Edits to a nanobody designed against the UvrC GIY-YIG domain

The target was the GIY-YIG domain of UvrABC system protein C from Gluconobacter oxydans.

Target sequence: YSPGVYRMLSEKGEVLYVGKALSLKKRVSSYIRINQLPERLRRMVSMTVSMEIVITRTEADALLLEANYIKRMKPRFNI

Starting nanobody, numbered sequentially along the chain: EVQLVESGGGLVKPGGSLRLSCAASGRTDGIKTMAWFRQAPGKEREFVSAIRRSGTTYYADSVKGRFTISRDNAKNSLYLQMNSLRAEDTAVYYCAAVYILLSPRSASGWAYWGQGTLVTVSS

All structures and effects on binding were predicted by computer, not measured.

The first candidate, p.Ala111Asp in the binder's CDR3, was predicted to bind far more weakly than the starting design, which remained the baseline. Ala111 had rested against target Ile32 and Arg33, with a backbone hydrogen bond to the latter. With aspartate, the binder could not be placed reliably. An acid beside an arginine might look attractive, but the cost of pressing a charge against Ile32 may have outweighed any pairing.

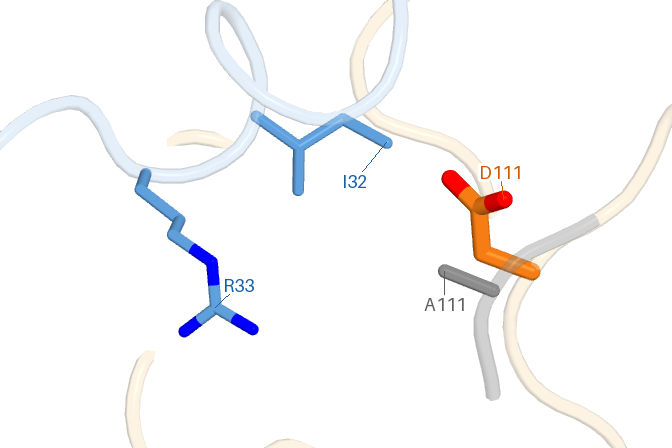
The p.Ala111Asp edit, with the old side chain in gray, the new one in orange, and target Ile32 and Arg33 in blue. Here and below, any dashes link polar atoms that lie close in one sampled model; the text counts only contacts that most of the models share.

In CDR1, p.Lys32Arg made the modelled interface deteriorate sharply. The binder's lysine had donated hydrogen bonds to the backbone of target Val45, Ser46 and Thr48, around the end of a helix. Arginine kept these bonds and added packing against Ser46, while binder Leu101 gained contact with target Ser50. The contacts therefore did not explain the loss, though a compact ammonium group may suit this site better than a broad, flat guanidinium.

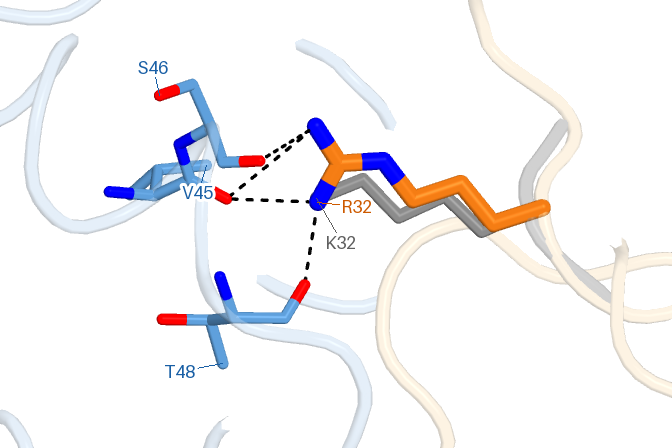
The p.Lys32Arg edit beside target Val45, Ser46 and Thr48.

The CDR3 edit p.Gly109Glu was predicted to diminish binding greatly. Glycine had only grazed target Ile32, yet the variant had no dependable binding arrangement. There was little direct contact to lose, so the loop may have needed glycine's small size or backbone freedom.

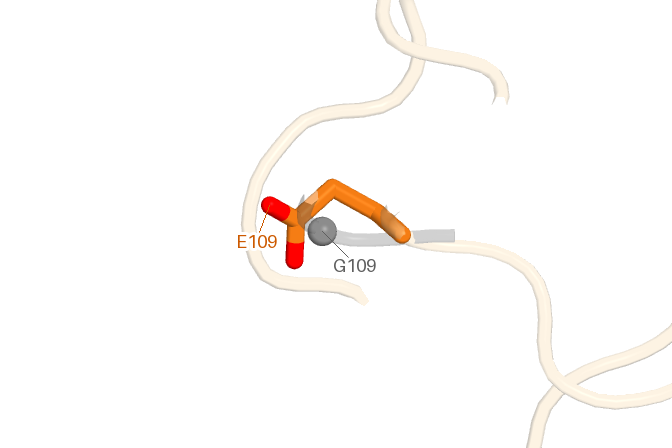
The p.Gly109Glu edit, with no target residue near enough to be drawn.

Elsewhere in CDR3, p.Leu102Arg gave a candidate predicted to bind far more weakly. Leucine had covered a hydrophobic patch formed by target Val28, on a helix, and Met51 and Ile53, on a strand. No trustworthy complex emerged with arginine. Its charged tip would be costly to strip of water, and these nonpolar side chains probably offered nothing in return.

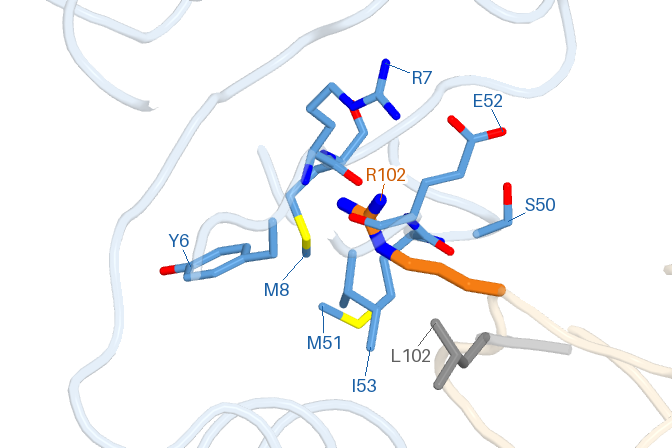
The p.Leu102Arg variant laid onto the baseline's pose, near target residues including Met8, Met51, Glu52 and Ile53.

With p.Asp29Gly in CDR1, the nanobody was predicted to bind much more weakly. Asp29 had lain at the fringe of the interface, just within reach of target Ile34, and its replacement left the complex uncertain. So faint a contact hardly explained the result; glycine may instead have loosened the loop carrying binder Lys32.

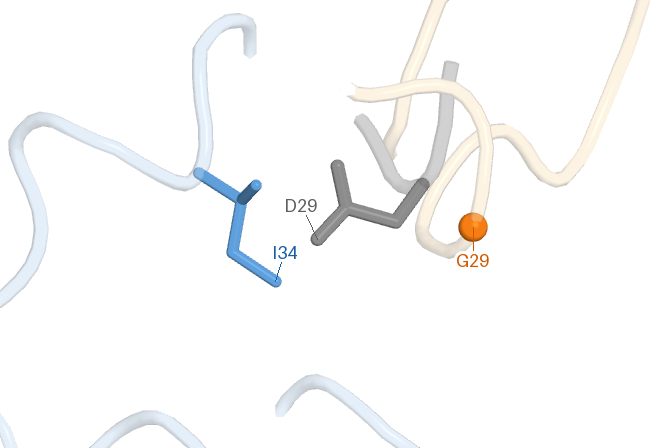
The p.Asp29Gly edit next to target Ile34.

After p.Val98Leu in CDR3, the modelled interface deteriorated severely. Valine had sat against target Ile32, whereas the leucine variant could not be positioned with any certainty. Both side chains are hydrophobic, which pointed to shape as the likely problem. Leucine is longer and branches farther from the backbone, so it may have crowded a contact that valine already filled.

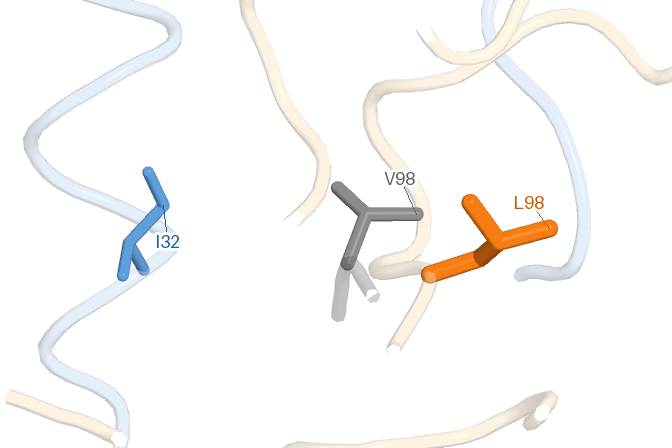
The p.Val98Leu edit and target Ile32.

Two residues along, p.Ile100Phe was predicted to diminish binding by a wide margin. Binder Ile100 had made a main-chain hydrogen bond with target Tyr31 while nestling among Tyr31, Thr48, Ser50 and Met51, bridging a helix and a strand. With phenylalanine, the binding mode became unreliable. A rigid ring may have been too bulky to fit while the two backbones stayed close enough to bond.

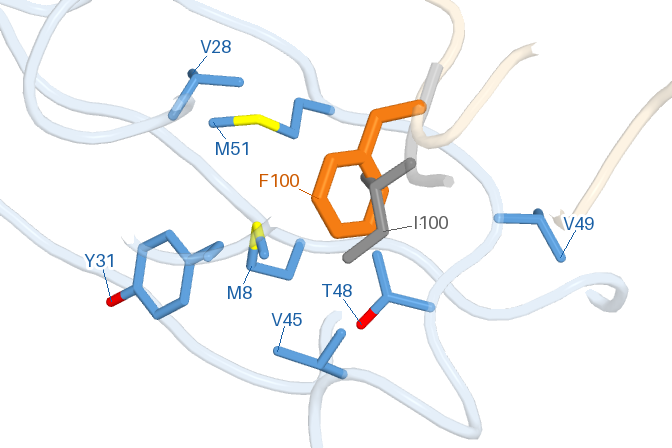
The p.Ile100Phe edit among target residues including Tyr31, Thr48, Val49 and Met51.

The candidate carrying p.Leu102Phe in CDR3 was predicted to bind more tightly, and it became the baseline. Phenylalanine kept leucine's contacts with target Val28 and Met51 but exchanged Ile53 for Ile32, shifting the packing from the strand toward the helix. This part of the surface apparently had room for a ring, whose broad, uncharged face may have lain comfortably on the nonpolar side chains.

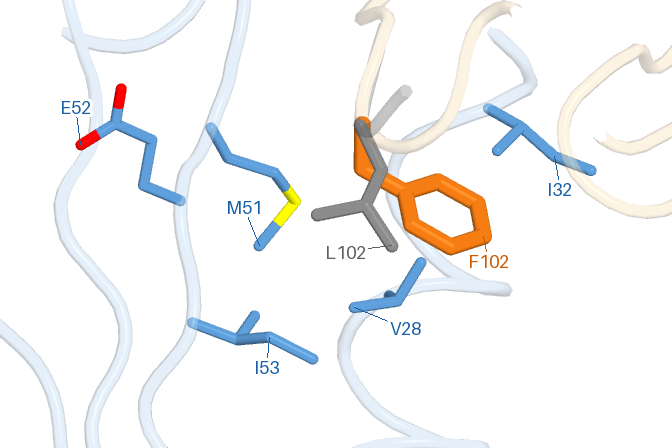
The p.Leu102Phe edit with target Val28, Ile32, Met51, Glu52 and Ile53.

On that background, p.Val98Phe caused the modelled interface to deteriorate greatly. The valine's contact with target Ile32 gave way to a complex too uncertain to interpret. Both larger hydrophobic residues had now fared poorly at binder position 98, suggesting that space was limited or that the loop depended on a beta-branched residue there.

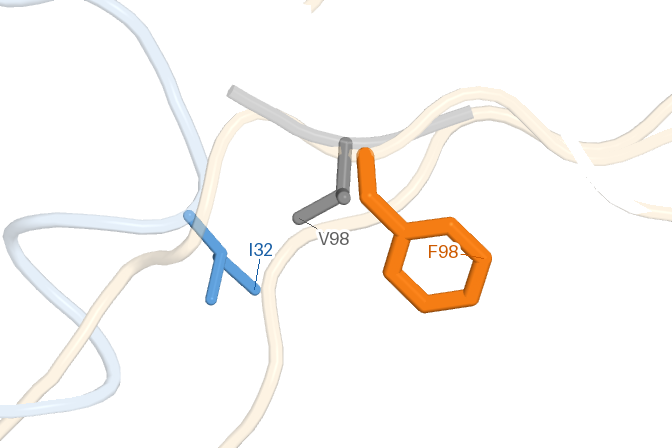
The p.Val98Phe variant superimposed on the baseline's pose beside target Ile32.

With p.Phe102Gln, the modelled interface improved, and glutamine replaced phenylalanine in the baseline. It gave up the ring's contact with target Ile32 and lay against Val28, Met51 and Ile53, the same partners the original leucine had. No new hydrogen bond appeared, so the contacts alone did not account for the gain. One possibility is that the patch was partly exposed, allowing glutamine's methylene groups to pack while its neutral amide stayed in water.

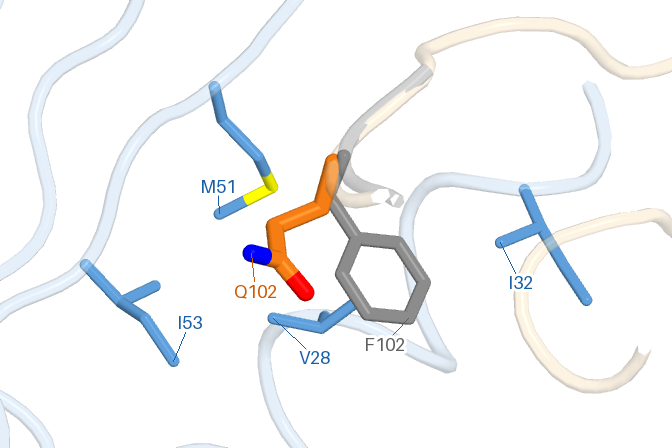
The p.Phe102Gln edit alongside target Val28, Ile32, Met51 and Ile53.

Back in CDR1, p.Lys32Gln was predicted to diminish binding drastically. In the baseline, the lysine bonded to the backbone of target Val45, Ser46 and Thr48 and also leaned on Val49. The glutamine variant found no convincing position on the target. Carbonyl oxygens at the end of a helix make a natural site for a positive charge, which the shorter, neutral glutamine could not supply. Taken with the arginine result, this suggested that both lysine's charge and its shape mattered.

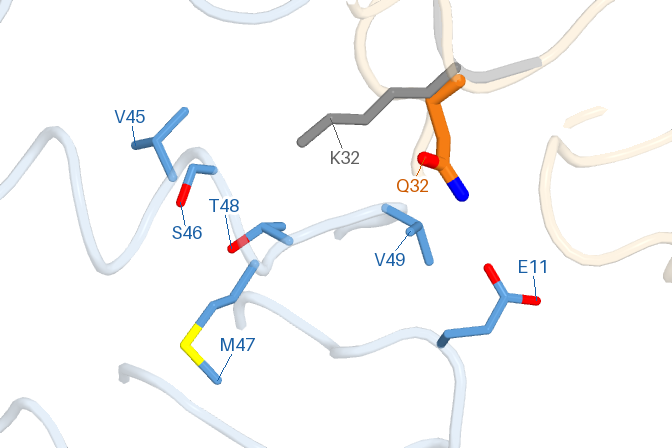
The p.Lys32Gln variant laid onto the baseline's pose, with target Glu11 and the stretch from Val45 to Val49.

The p.Gly109Lys candidate was predicted to bind much more weakly than the baseline. Glycine in this part of CDR3 still only brushed target Ile32, and with lysine the placement of the binder was doubtful. Since an acid and a base had both been heavily penalized, the sign of the charge was unlikely to be the issue. Adding a long side chain, or restricting the backbone, seemed a better explanation.

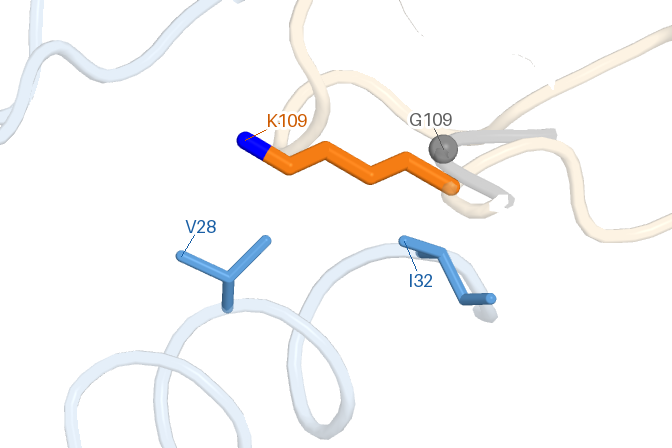
The p.Gly109Lys variant overlaid on the baseline's pose near target Val28 and Ile32.

Shortening a CDR3 side chain through p.Gln102Ser was predicted to diminish binding. Where glutamine had rested on target Val28, Met51 and Ile53, serine scarcely reached them. Polarity alone was thus unlikely to be glutamine's advantage, and its length probably helped it cover the patch.

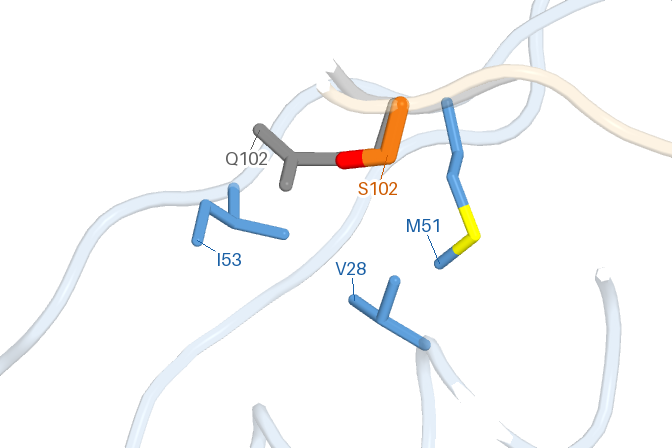
The p.Gln102Ser edit facing target Val28, Met51 and Ile53.

At the same position, p.Gln102Met made the modelled interface deteriorate sharply. Methionine touched target Val28, Met51 and Ile53 just as glutamine had, so the contacts gave no reason for the large loss. A flexible, nonpolar residue of similar length would ordinarily seem well matched to such a patch. The result cautioned against ranking side chains here by reach or hydrophobicity alone.

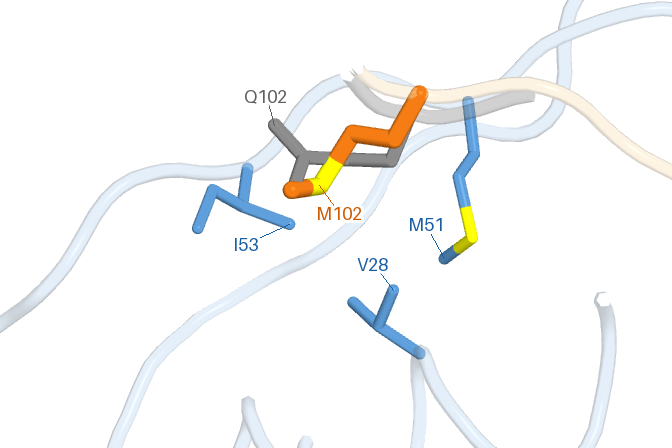
The p.Gln102Met edit with target Val28, Met51 and Ile53.

With p.Gln102Ala, the nanobody was predicted to bind more weakly, and glutamine stayed in the baseline. Alanine retained contact with target Val28 and Met51 but not Ile53. In CDR2, binder Thr56 also lost its hydrogen bond to target Glu11. As with serine, a short side chain may have left part of the patch uncovered, although both small residues cost less than methionine had.

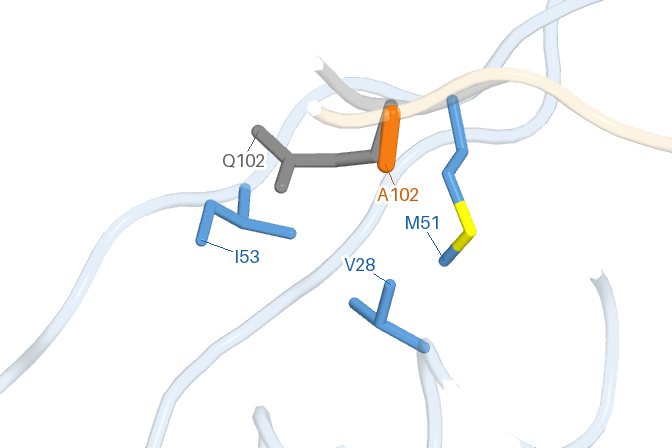
The p.Gln102Ala edit beside target Val28, Met51 and Ile53.

The CDR2 edit p.Arg52Lys was predicted to diminish binding severely. Arginine had formed a salt bridge with target Glu11, a loop residue also held by binder Ser54 and Thr56. Lysine preserved the positive charge, yet no reliable complex was obtained. Arginine's longer reach and its planar group of hydrogen-bond donors may have been needed to meet the carboxylate.

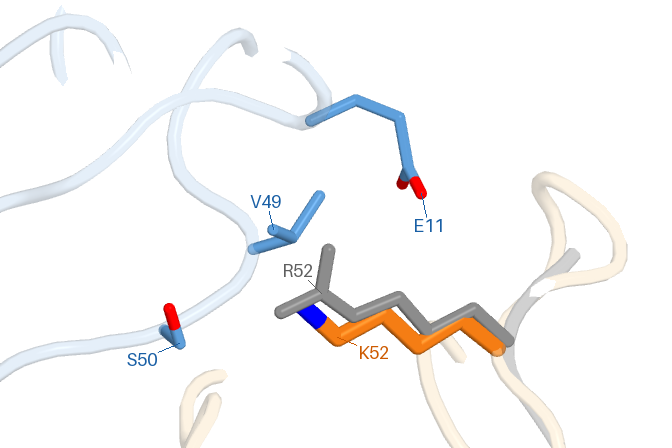
The p.Arg52Lys variant placed on the baseline's pose, with target Glu11, Val49 and Ser50.

In CDR3, p.Leu101Val left predicted binding essentially unchanged and was not carried forward. Valine maintained leucine's main-chain hydrogen bonds with target Val49 and Met51. It added contact with target Ser50, while the bond between binder Thr56 and target Glu11 disappeared. This position seemed to work mainly through its backbone, pairing with a target strand, which would explain why a strand-favoring residue such as valine was tolerated.

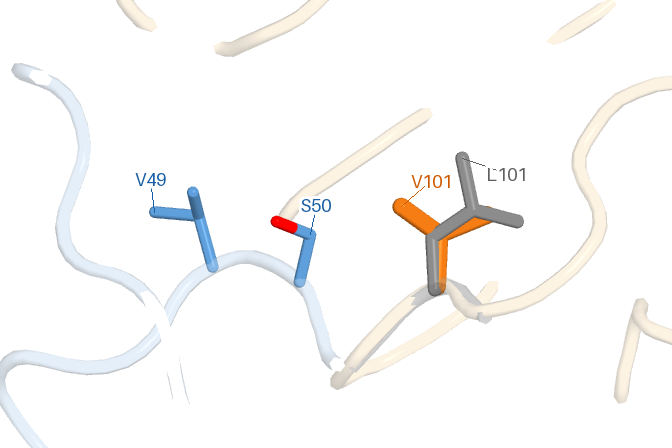
The p.Leu101Val edit next to target Val49 and Ser50.

The neighboring edit p.Ile100Tyr gave a candidate predicted to bind far more weakly. Isoleucine had still made its backbone bond to target Tyr31 and fitted among Tyr31, Thr48, Ser50 and Met51, but with tyrosine the arrangement of the two proteins was unresolved. The outcome matched that of phenylalanine, suggesting that this site could not accommodate a six-membered aromatic ring, with or without a hydroxyl.

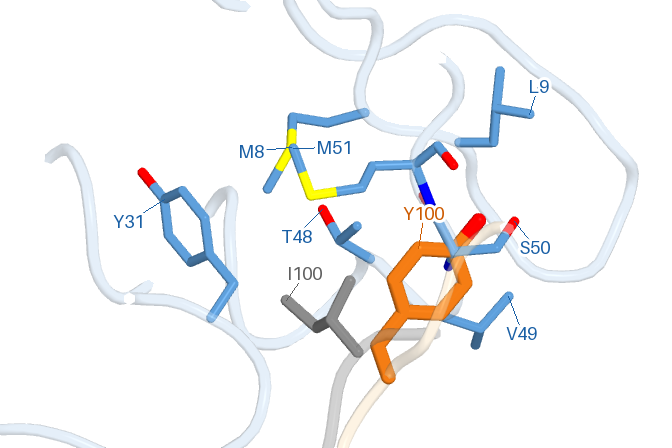
The p.Ile100Tyr variant laid onto the baseline's pose, among target residues including Tyr31, Thr48, Ser50 and Met51.

The best design overall differed from the start only by p.Leu102Gln, reached by way of phenylalanine. It was predicted to bind far more tightly than the starting nanobody, and its interface was modelled with confidence.

Final nanobody: EVQLVESGGGLVKPGGSLRLSCAASGRTDGIKTMAWFRQAPGKEREFVSAIRRSGTTYYADSVKGRFTISRDNAKNSLYLQMNSLRAEDTAVYYCAAVYILQSPRSASGWAYWGQGTLVTVSS

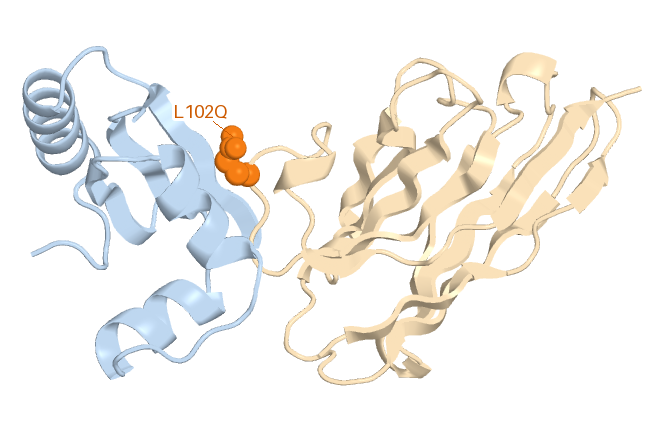
The final complex, with the target in pale blue, the binder in pale orange, and the changed side chain, Gln102, as orange spheres.

Taken together, the predictions favored a binder whose CDR3 backbone paired with the target's, with Tyr99 and Ile100 bonding to target Ile32 and Tyr31, respectively, and Leu101 to target Val49 and Met51. Around that core, they preferred compact, beta-branched hydrophobic residues at binder positions 98 and 100 and accepted either leucine or valine at 101. At 102, over target Val28, Met51 and Ile53, neutral glutamine did best of the residues tried. Binder Ala111 and Tyr112 added packing around target Arg33. The polar anchors were binder Lys32, facing the target backbone at the end of a helix, and binder Arg52, which engaged target Glu11 together with Ser54 and Thr56.

The predictions disfavored exchanging lysine and arginine at either anchor, replacing Lys32 with glutamine, enlarging Val98, or putting an aromatic ring at position 100. They also went against the charged residues tried at binder positions 102, 109 and 111, and against methionine or short side chains in place of Gln102. Binder Asp29 and Gly109 were best left as they were, even though they hardly touched the target.